User: What is the target, and where does the binder sit? These are the sequences.

Target: MGWWALPLVLVGFWGITQLDLDCAHKSRSRAQLDRILLAEIETAEDFAQAALGEALGGCLKGADPERCRTETRQRFGTAWTKQKAQIEEKYRRILEEFEVRCRASLT

Starting nanobody: QVQLQESGGGLVQAGDSLRLSCTTSGSSFSRYDFGWFRQAPGEEREFGASINMFGVTNYADSVKGRFTISRDNAKNTVYLQMNSLKAEDTAVYYCAATRMSGLSSESSYDYWGQGTQVTVSS

The two are predicted to dock like this:
């Protein structure tokens, strides 16, 4: 079971449905998208840090706490790299679709 | 909104070790991904190493096993420990940072230091 699935689901749905992209104001729309992306990243960071802290606390009860901490950081860091990349790719596709739409409206 | 300052470069002999430091000013150091890149004279800038906010590292094949990237969030500092230096490691070394995914491409990074010269003589 991975902590990395919950933040993506909660923030992704809500944040995207509130986005108002307008070809007449491309700079404002891009700035809005950047703010939403950063907010989703920050939310995911907060969940990941809390989950890591709880997991590291569990290491204190083991036979080799330092090895436990090292392996735990590696596992969380690998999962985080994947989660962060998924969030970024989602927003890259949204921006690409917006820009394609805006180019089509010029024809 | 983050400034990066490299230090620790210099002239060393092949086989020596050298540690570079990259100090940051600004907030949220612990949430950044960092990378070290290098540029030899007449060459394009190339990826050396990266470290994410949880301490997971990635290395170019040319430095793997000899270089170690690390971070100290309490000191807002990223390090590059360079062991078994070779003449081919001669370059200007740059520290880079991003709030997004710090990959092996320089386009992944938004903030750059001024660079520090490392020269390895044989």

Reply: The target is a lysozyme inhibitor LprI N-terminal domain-containing protein from candidate-phyla bacteria, possibly just one domain of it. The site is helical. One stretch, L37 to L52, mixes hydrophobic residues with the acids E42, E45 and D46, while another, R73 to E88, includes G77, W80 and K84. Numbering is sequential along each chain, with no antibody scheme. All structures and outcomes here come from computational prediction, and none has been tested experimentally.

User: What does the nanobody replacement F54→V do?

Reply: F54, in CDR2, rests against target A48, Q49, L52, G77 and W80. With valine, predicted binding is weaker, and no reliable pose emerges. Valine is probably too small to span a patch that the ring covers across both stretches.

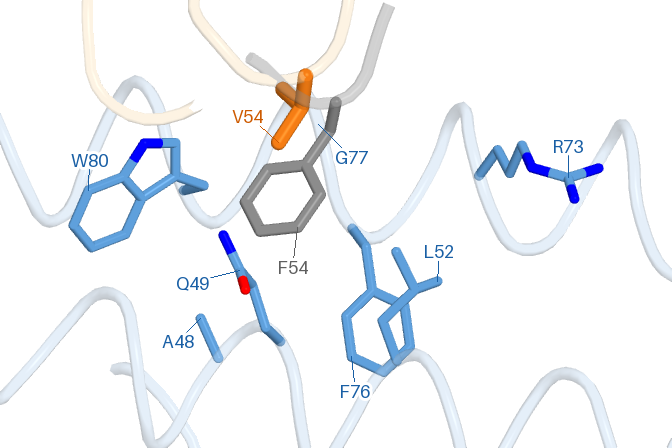
F54→V near target A48, L52 and W80, with the old side chain gray, the new one orange and target residues blue. In every panel, a dashed line is a polar contact in that particular model; a bond that most other predictions lack is treated as absent in the text.

User: What about V56→I?

Reply: V56, also in CDR2, lies against target Q74 and G77. This replacement is predicted to strengthen binding, so it enters the working design. Isoleucine keeps the same partners, although binder N52 loses its hydrogen bond to the target's G77 backbone. The extra carbon may fit more snugly over the glycine, but the contacts alone don't explain the gain.

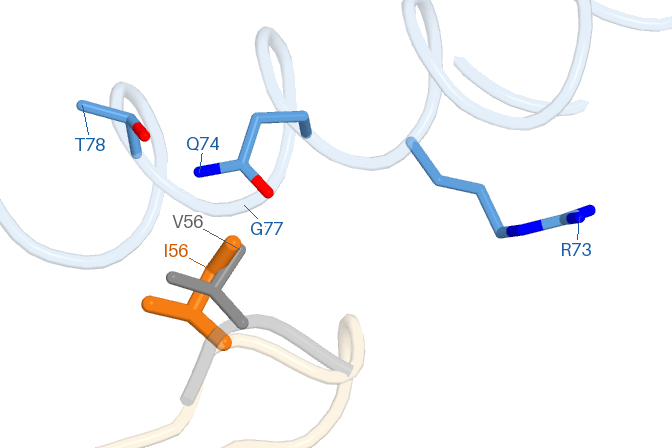
V56→I beside target Q74 and G77.

User: And D33→E + M53→T?

Reply: D33, in CDR1, forms a salt bridge with target K84, and M53, in CDR2, touches target E45, Q49 and W80. The pair weakens predicted binding and leaves the pose uncertain. Either the longer acid or the shorter side chain at 53 could be responsible.

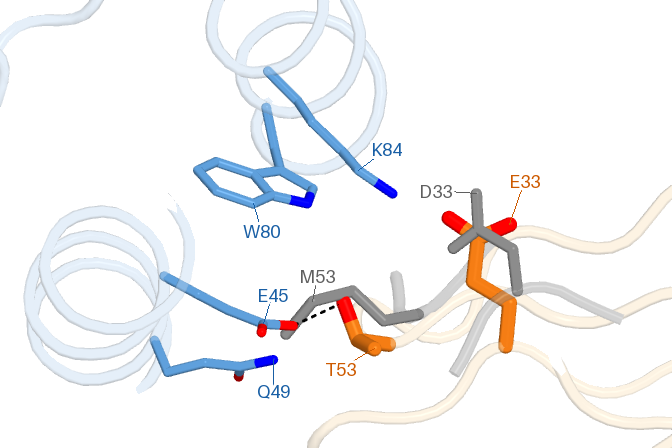
D33→E + M53→T with target E45, Q49, W80 and K84.

User: How does M100→P + S108→E fare?

Reply: Both are in CDR3. In the working design, M100 contacts target L37 and L38, and its backbone hydrogen-bonds to target K84; S108 has no consistent partner. Predicted binding is much weaker, without a dependable pose. Proline could distort the loop that supplies the backbone bond, though the added acid may also contribute.

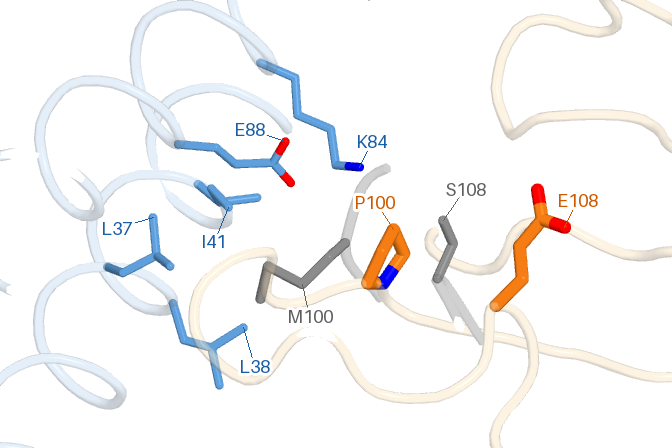
M100→P + S108→E, with target L37, L38 and K84 shown.

User: What happens with D33→E alone?

Reply: D33 is the partner of target K84. Lengthening it is predicted to weaken binding greatly, and the nanobody has no well-defined placement. Since the charge is unchanged, the salt bridge likely depends on aspartate's shorter reach. This replacement could also account for the loss when paired with M53→T.

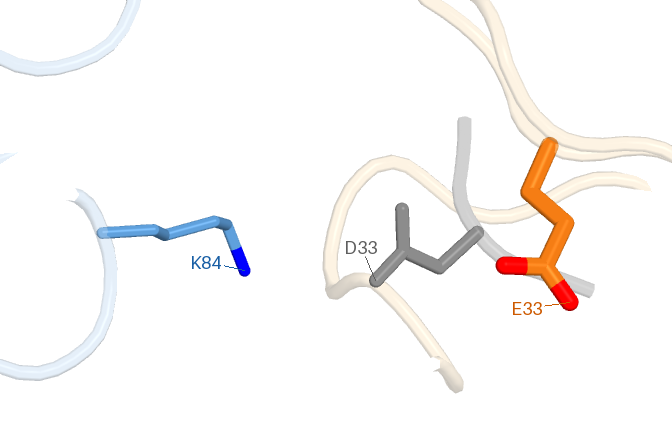
D33→E next to target K84.

User: What comes of R31→E + F54→L?

Reply: R31, in CDR1, leans on target E45 and makes salt bridges with it and D46. F54 covers target A48, L52, G77 and W80. Predicted binding becomes far weaker, and no trustworthy pose is found. Glutamate would face acids of like charge, and leucine lacks the ring's broad surface, but this round cannot separate those effects.

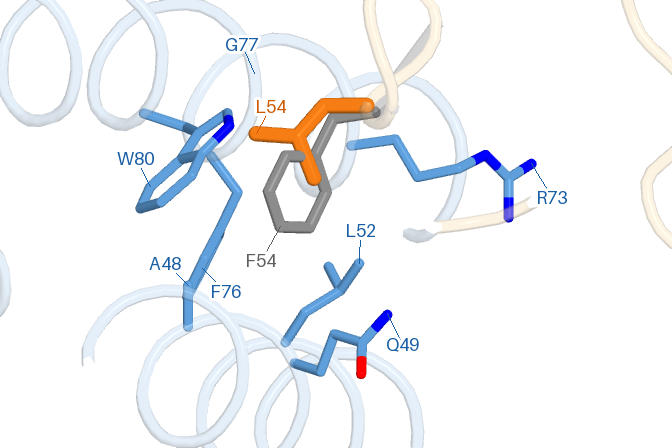
F54→L near target A48, L52 and W80, with the variant laid onto the earlier design's pose.

User: And R31→S by itself?

Reply: This exchanges the arginine that pairs with target E45 and D46 for a small, neutral side chain. The result is much weaker predicted binding, with the pose unresolved. Serine introduces no repulsion, so losing arginine's charge and reach seems to be enough.

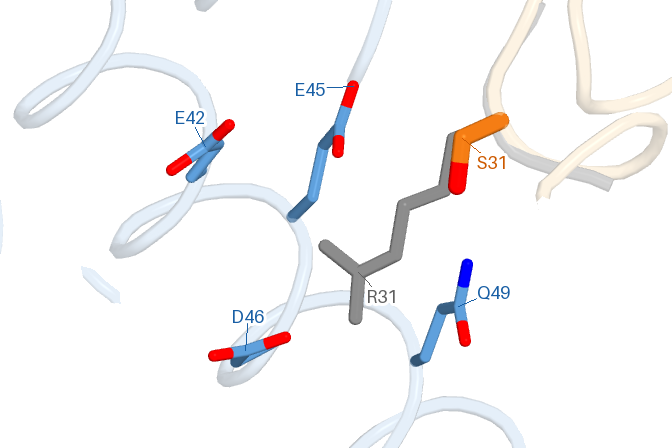
R31→S facing target E42, E45 and D46.

User: What does R99→I + M100→V do?

Reply: R99, in CDR3, forms salt bridges with target E42 and E45, while M100 touches target L37 and L38. Both backbones hydrogen-bond to target K84. The combination sharply weakens predicted binding and gives no credible pose. Lost charge pairing could explain it, as could two adjacent beta-branched residues constraining the loop.

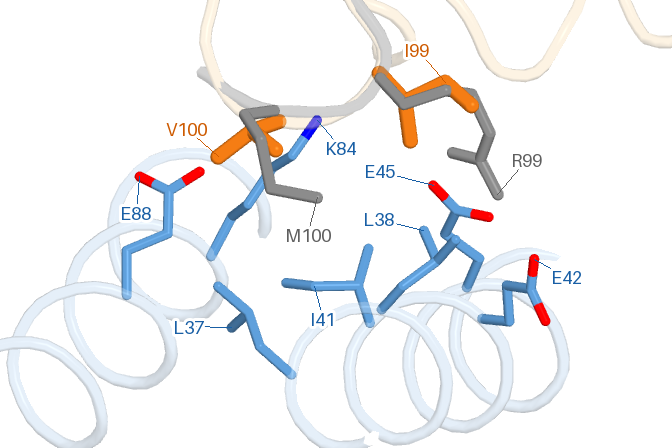
R99→I + M100→V near target L37, L38, E42 and E45, overlaid on the earlier design's pose.

User: How about R31→I?

Reply: Besides its salt bridges to target E45 and D46, R31 lies against E45, the kind of contact a hydrophobic residue might supply. With isoleucine, predicted binding is far weaker and the placement unreliable. Neither a small polar nor a hydrophobic substitute serves here, which suggests that the acids call for a long, positive side chain.

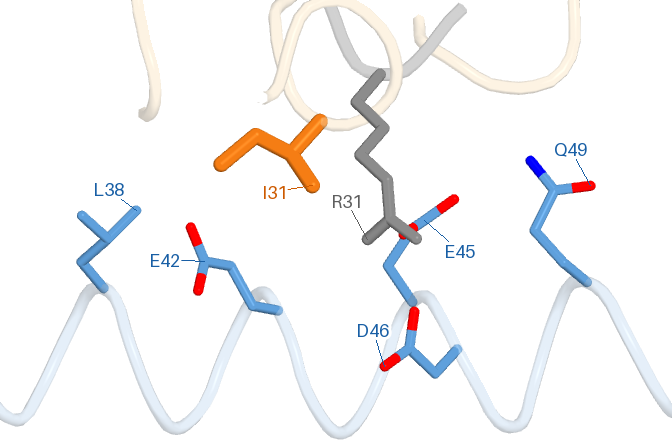
R31→I with target E42, E45 and D46.

User: What is the effect of S30→T?

Reply: S30, in CDR1, only grazes target Q49. Predicted binding is essentially unchanged, and the working design keeps serine. Threonine makes no persistent contact, so this position probably lies at the margin of the interface.

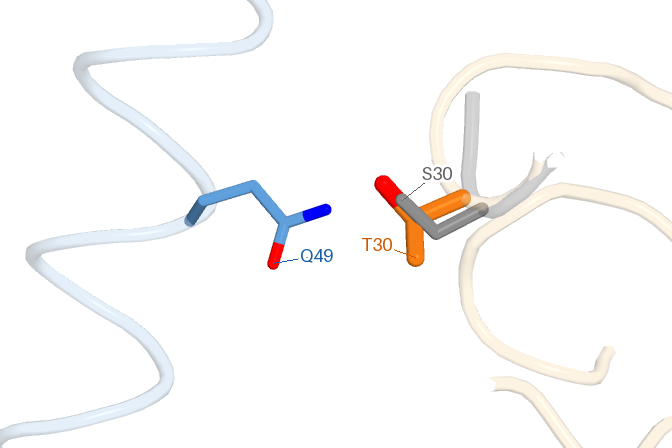
S30→T near target Q49.

User: And N52→S + S101→D?

Reply: N52, in CDR2, hydrogen-bonds to target T81. S101, in CDR3, bonds to target E88 through both backbone and side chain. Together the replacements are predicted to weaken binding severely, and no clear pose results. Serine may fall short of T81, and aspartate may repel E88; their shares are unknown.

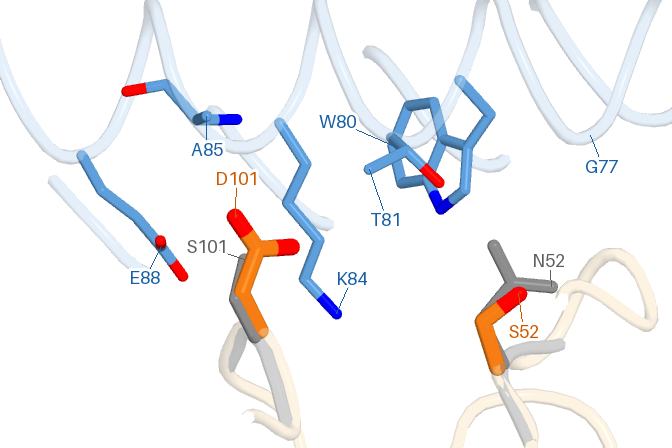
N52→S + S101→D near target T81 and E88, superimposed on the earlier design's pose.

User: What about S101→E?

Reply: The hydroxyl of S101 can donate a hydrogen bond to target E88. With glutamate there, predicted binding is much weaker and the pose is in doubt. A likely reason is that a small donor gives way to an acid facing another acid, which also fits the round containing aspartate.

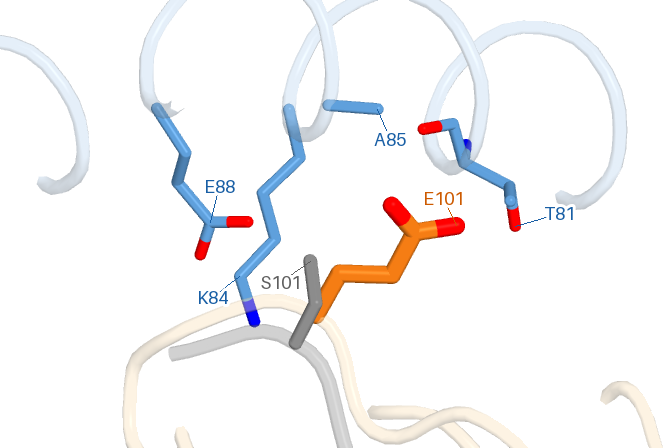
S101→E beside target K84 and E88.

User: How does M53→T + M100→L turn out?

Reply: M53 sits against target E45, Q49 and W80, and M100 against target L37 and L38. Predicted binding is much stronger, and both replacements join I56 in the working design.

T53 hydrogen-bonds to target E45 and W80 while still touching E45. L100 contacts target L37 and E88 and retains the backbone bond to K84. Elsewhere, binder F54 gains target F76, binder R31 shifts its packing from target E45 to E42, and binder R99 loses its salt bridge to E45. Threonine's hydroxyl plausibly satisfies polar groups that methionine only covered, and the less flexible leucine may seat more readily. Neither can take sole credit.

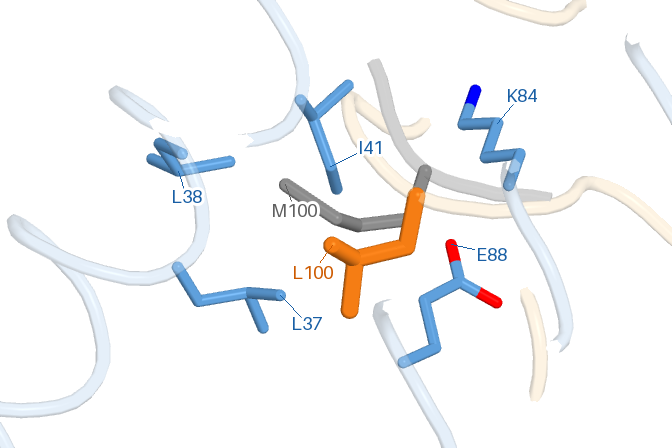
M100→L among target L37, L38, K84 and E88.

User: What follows from I56→W + R99→L?

Reply: I56 touches target Q74 and G77. R99 now lies on target L38, with a salt bridge to E42 and a backbone bond to K84. This pair leaves predicted binding far weaker, with no convincing pose. Tryptophan may be too bulky against the helix, and leucine cannot pair with E42; either could be the cause.

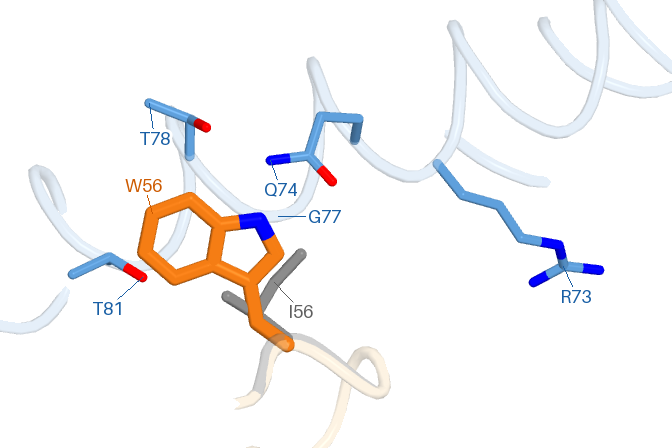
I56→W beside target Q74, G77 and T78.

User: And R99→Y?

Reply: R99 combines contact with target L38, charge pairing with E42 and a backbone bond to K84. Tyrosine is predicted to weaken binding. It preserves the L38 contact and the backbone bond but gives up the salt bridge, which points to the positive charge as the missing ingredient.

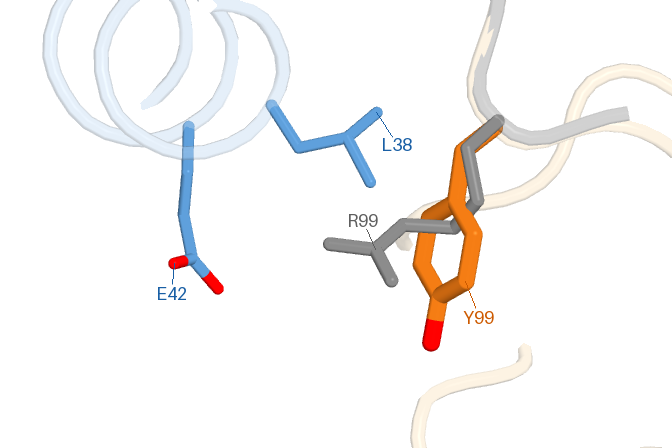
R99→Y with target L38 and E42.

User: What does F54→I + I56→D do?

Reply: F54 now reaches target A48, Q49, L52, F76, G77 and W80, while I56 covers target Q74 and G77. Predicted binding is weaker. I54 keeps the ring's partners except L52. D56 still touches G77 and gains a hydrogen bond to target T81, but loses Q74. The new bond apparently fails to offset the reduced hydrophobic coverage, though neither replacement is isolated.

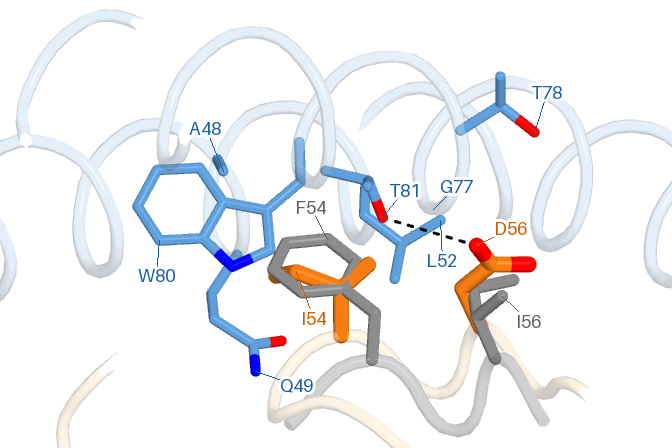
F54→I + I56→D near target L52, G77, W80 and T81.

User: How about L100→G?

Reply: L100 rests on target L37 and E88, and its backbone bonds to K84. Removing the side chain weakens predicted binding. Glycine keeps only the backbone bond, so leucine's packing probably adds something of its own, and glycine may also loosen the loop.

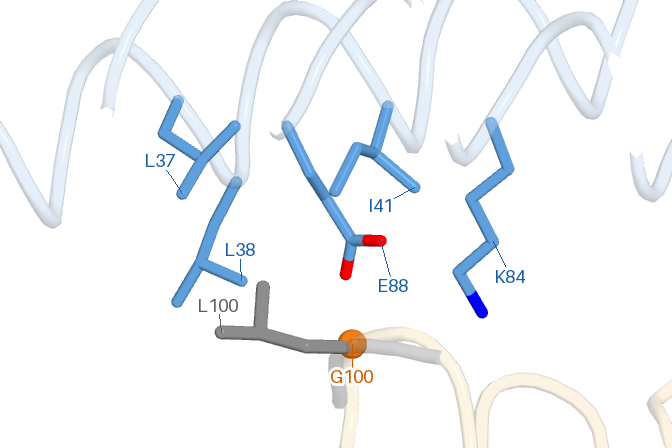
L100→G near target L37, K84 and E88.

User: And T53→V + L100→I?

Reply: T53 hydrogen-bonds to target E45 and W80, and L100 touches target L37 and E88 while bonding to K84. Predicted binding ends up far weaker. V53 contacts only W80, with both hydrogen bonds gone. I100 touches L37 and L38 but loses E88 and the backbone bond. Each replacement is close in size to the old residue, so the missing hydroxyl, the altered branching or both probably matter more than bulk.

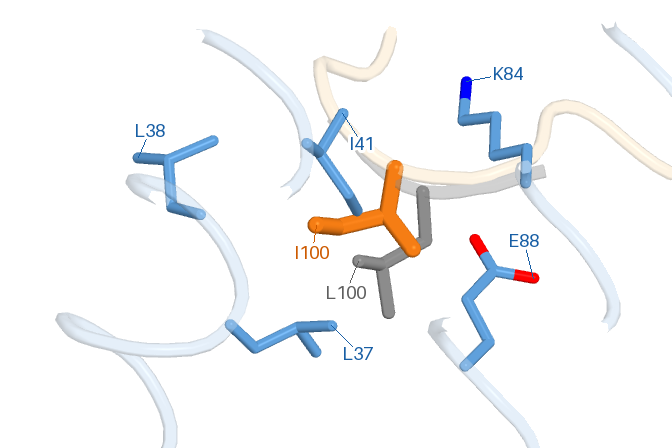
L100→I among target L37, L38, K84 and E88.

User: Which design is best overall?

Reply: It is the working design carrying M53→T + V56→I + M100→L. Its predicted binding is much stronger than the starting nanobody's, and its interface is modelled with confidence.

Final nanobody: QVQLQESGGGLVQAGDSLRLSCTTSGSSFSRYDFGWFRQAPGEEREFGASINTFGITNYADSVKGRFTISRDNAKNTVYLQMNSLKAEDTAVYYCAATRLSGLSSESSYDYWGQGTQVTVSS

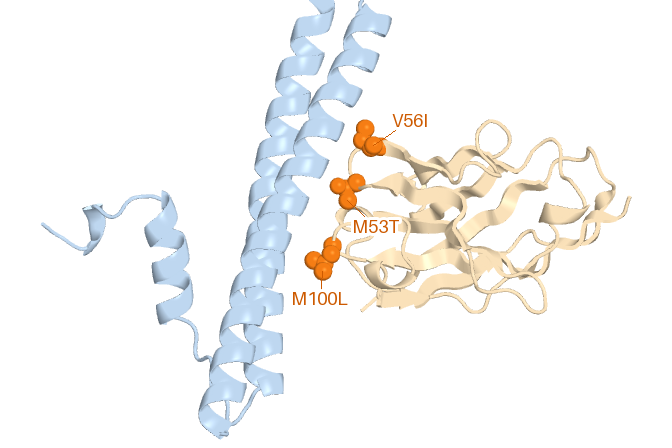
The whole final complex, with the target pale blue, the binder pale orange and side chains that differ from the start as orange spheres.

User: What does this target want from a binder?

Reply: The predictions favor matched charges around well-fitted hydrophobic contacts. The binder's arginines at 31 and 99 serve the target's acidic patch of E42, E45 and D46. A short aspartate at 33 pairs with target K84, and a small hydrogen-bond donor at 101 meets target E88.

In CDR2, they favor phenylalanine at 54 across the target surface around A48, L52, F76 and W80, and isoleucine at 56 over target Q74 and G77. Asparagine at 52 bonds to target T81, though it is never varied alone. Threonine at 53, bonding to target E45 and W80, is favored together with leucine at 100, which covers target L37 and keeps a backbone bond to K84.

They argue against removing either arginine, lengthening the acid at 33, placing an acid at 101, shrinking the ring at 54 or stripping the side chain from 100. Proline or beta-branched residues at 100, valine at 53, and tryptophan or aspartate at 56 also look unfavorable, although that evidence comes only from paired replacements.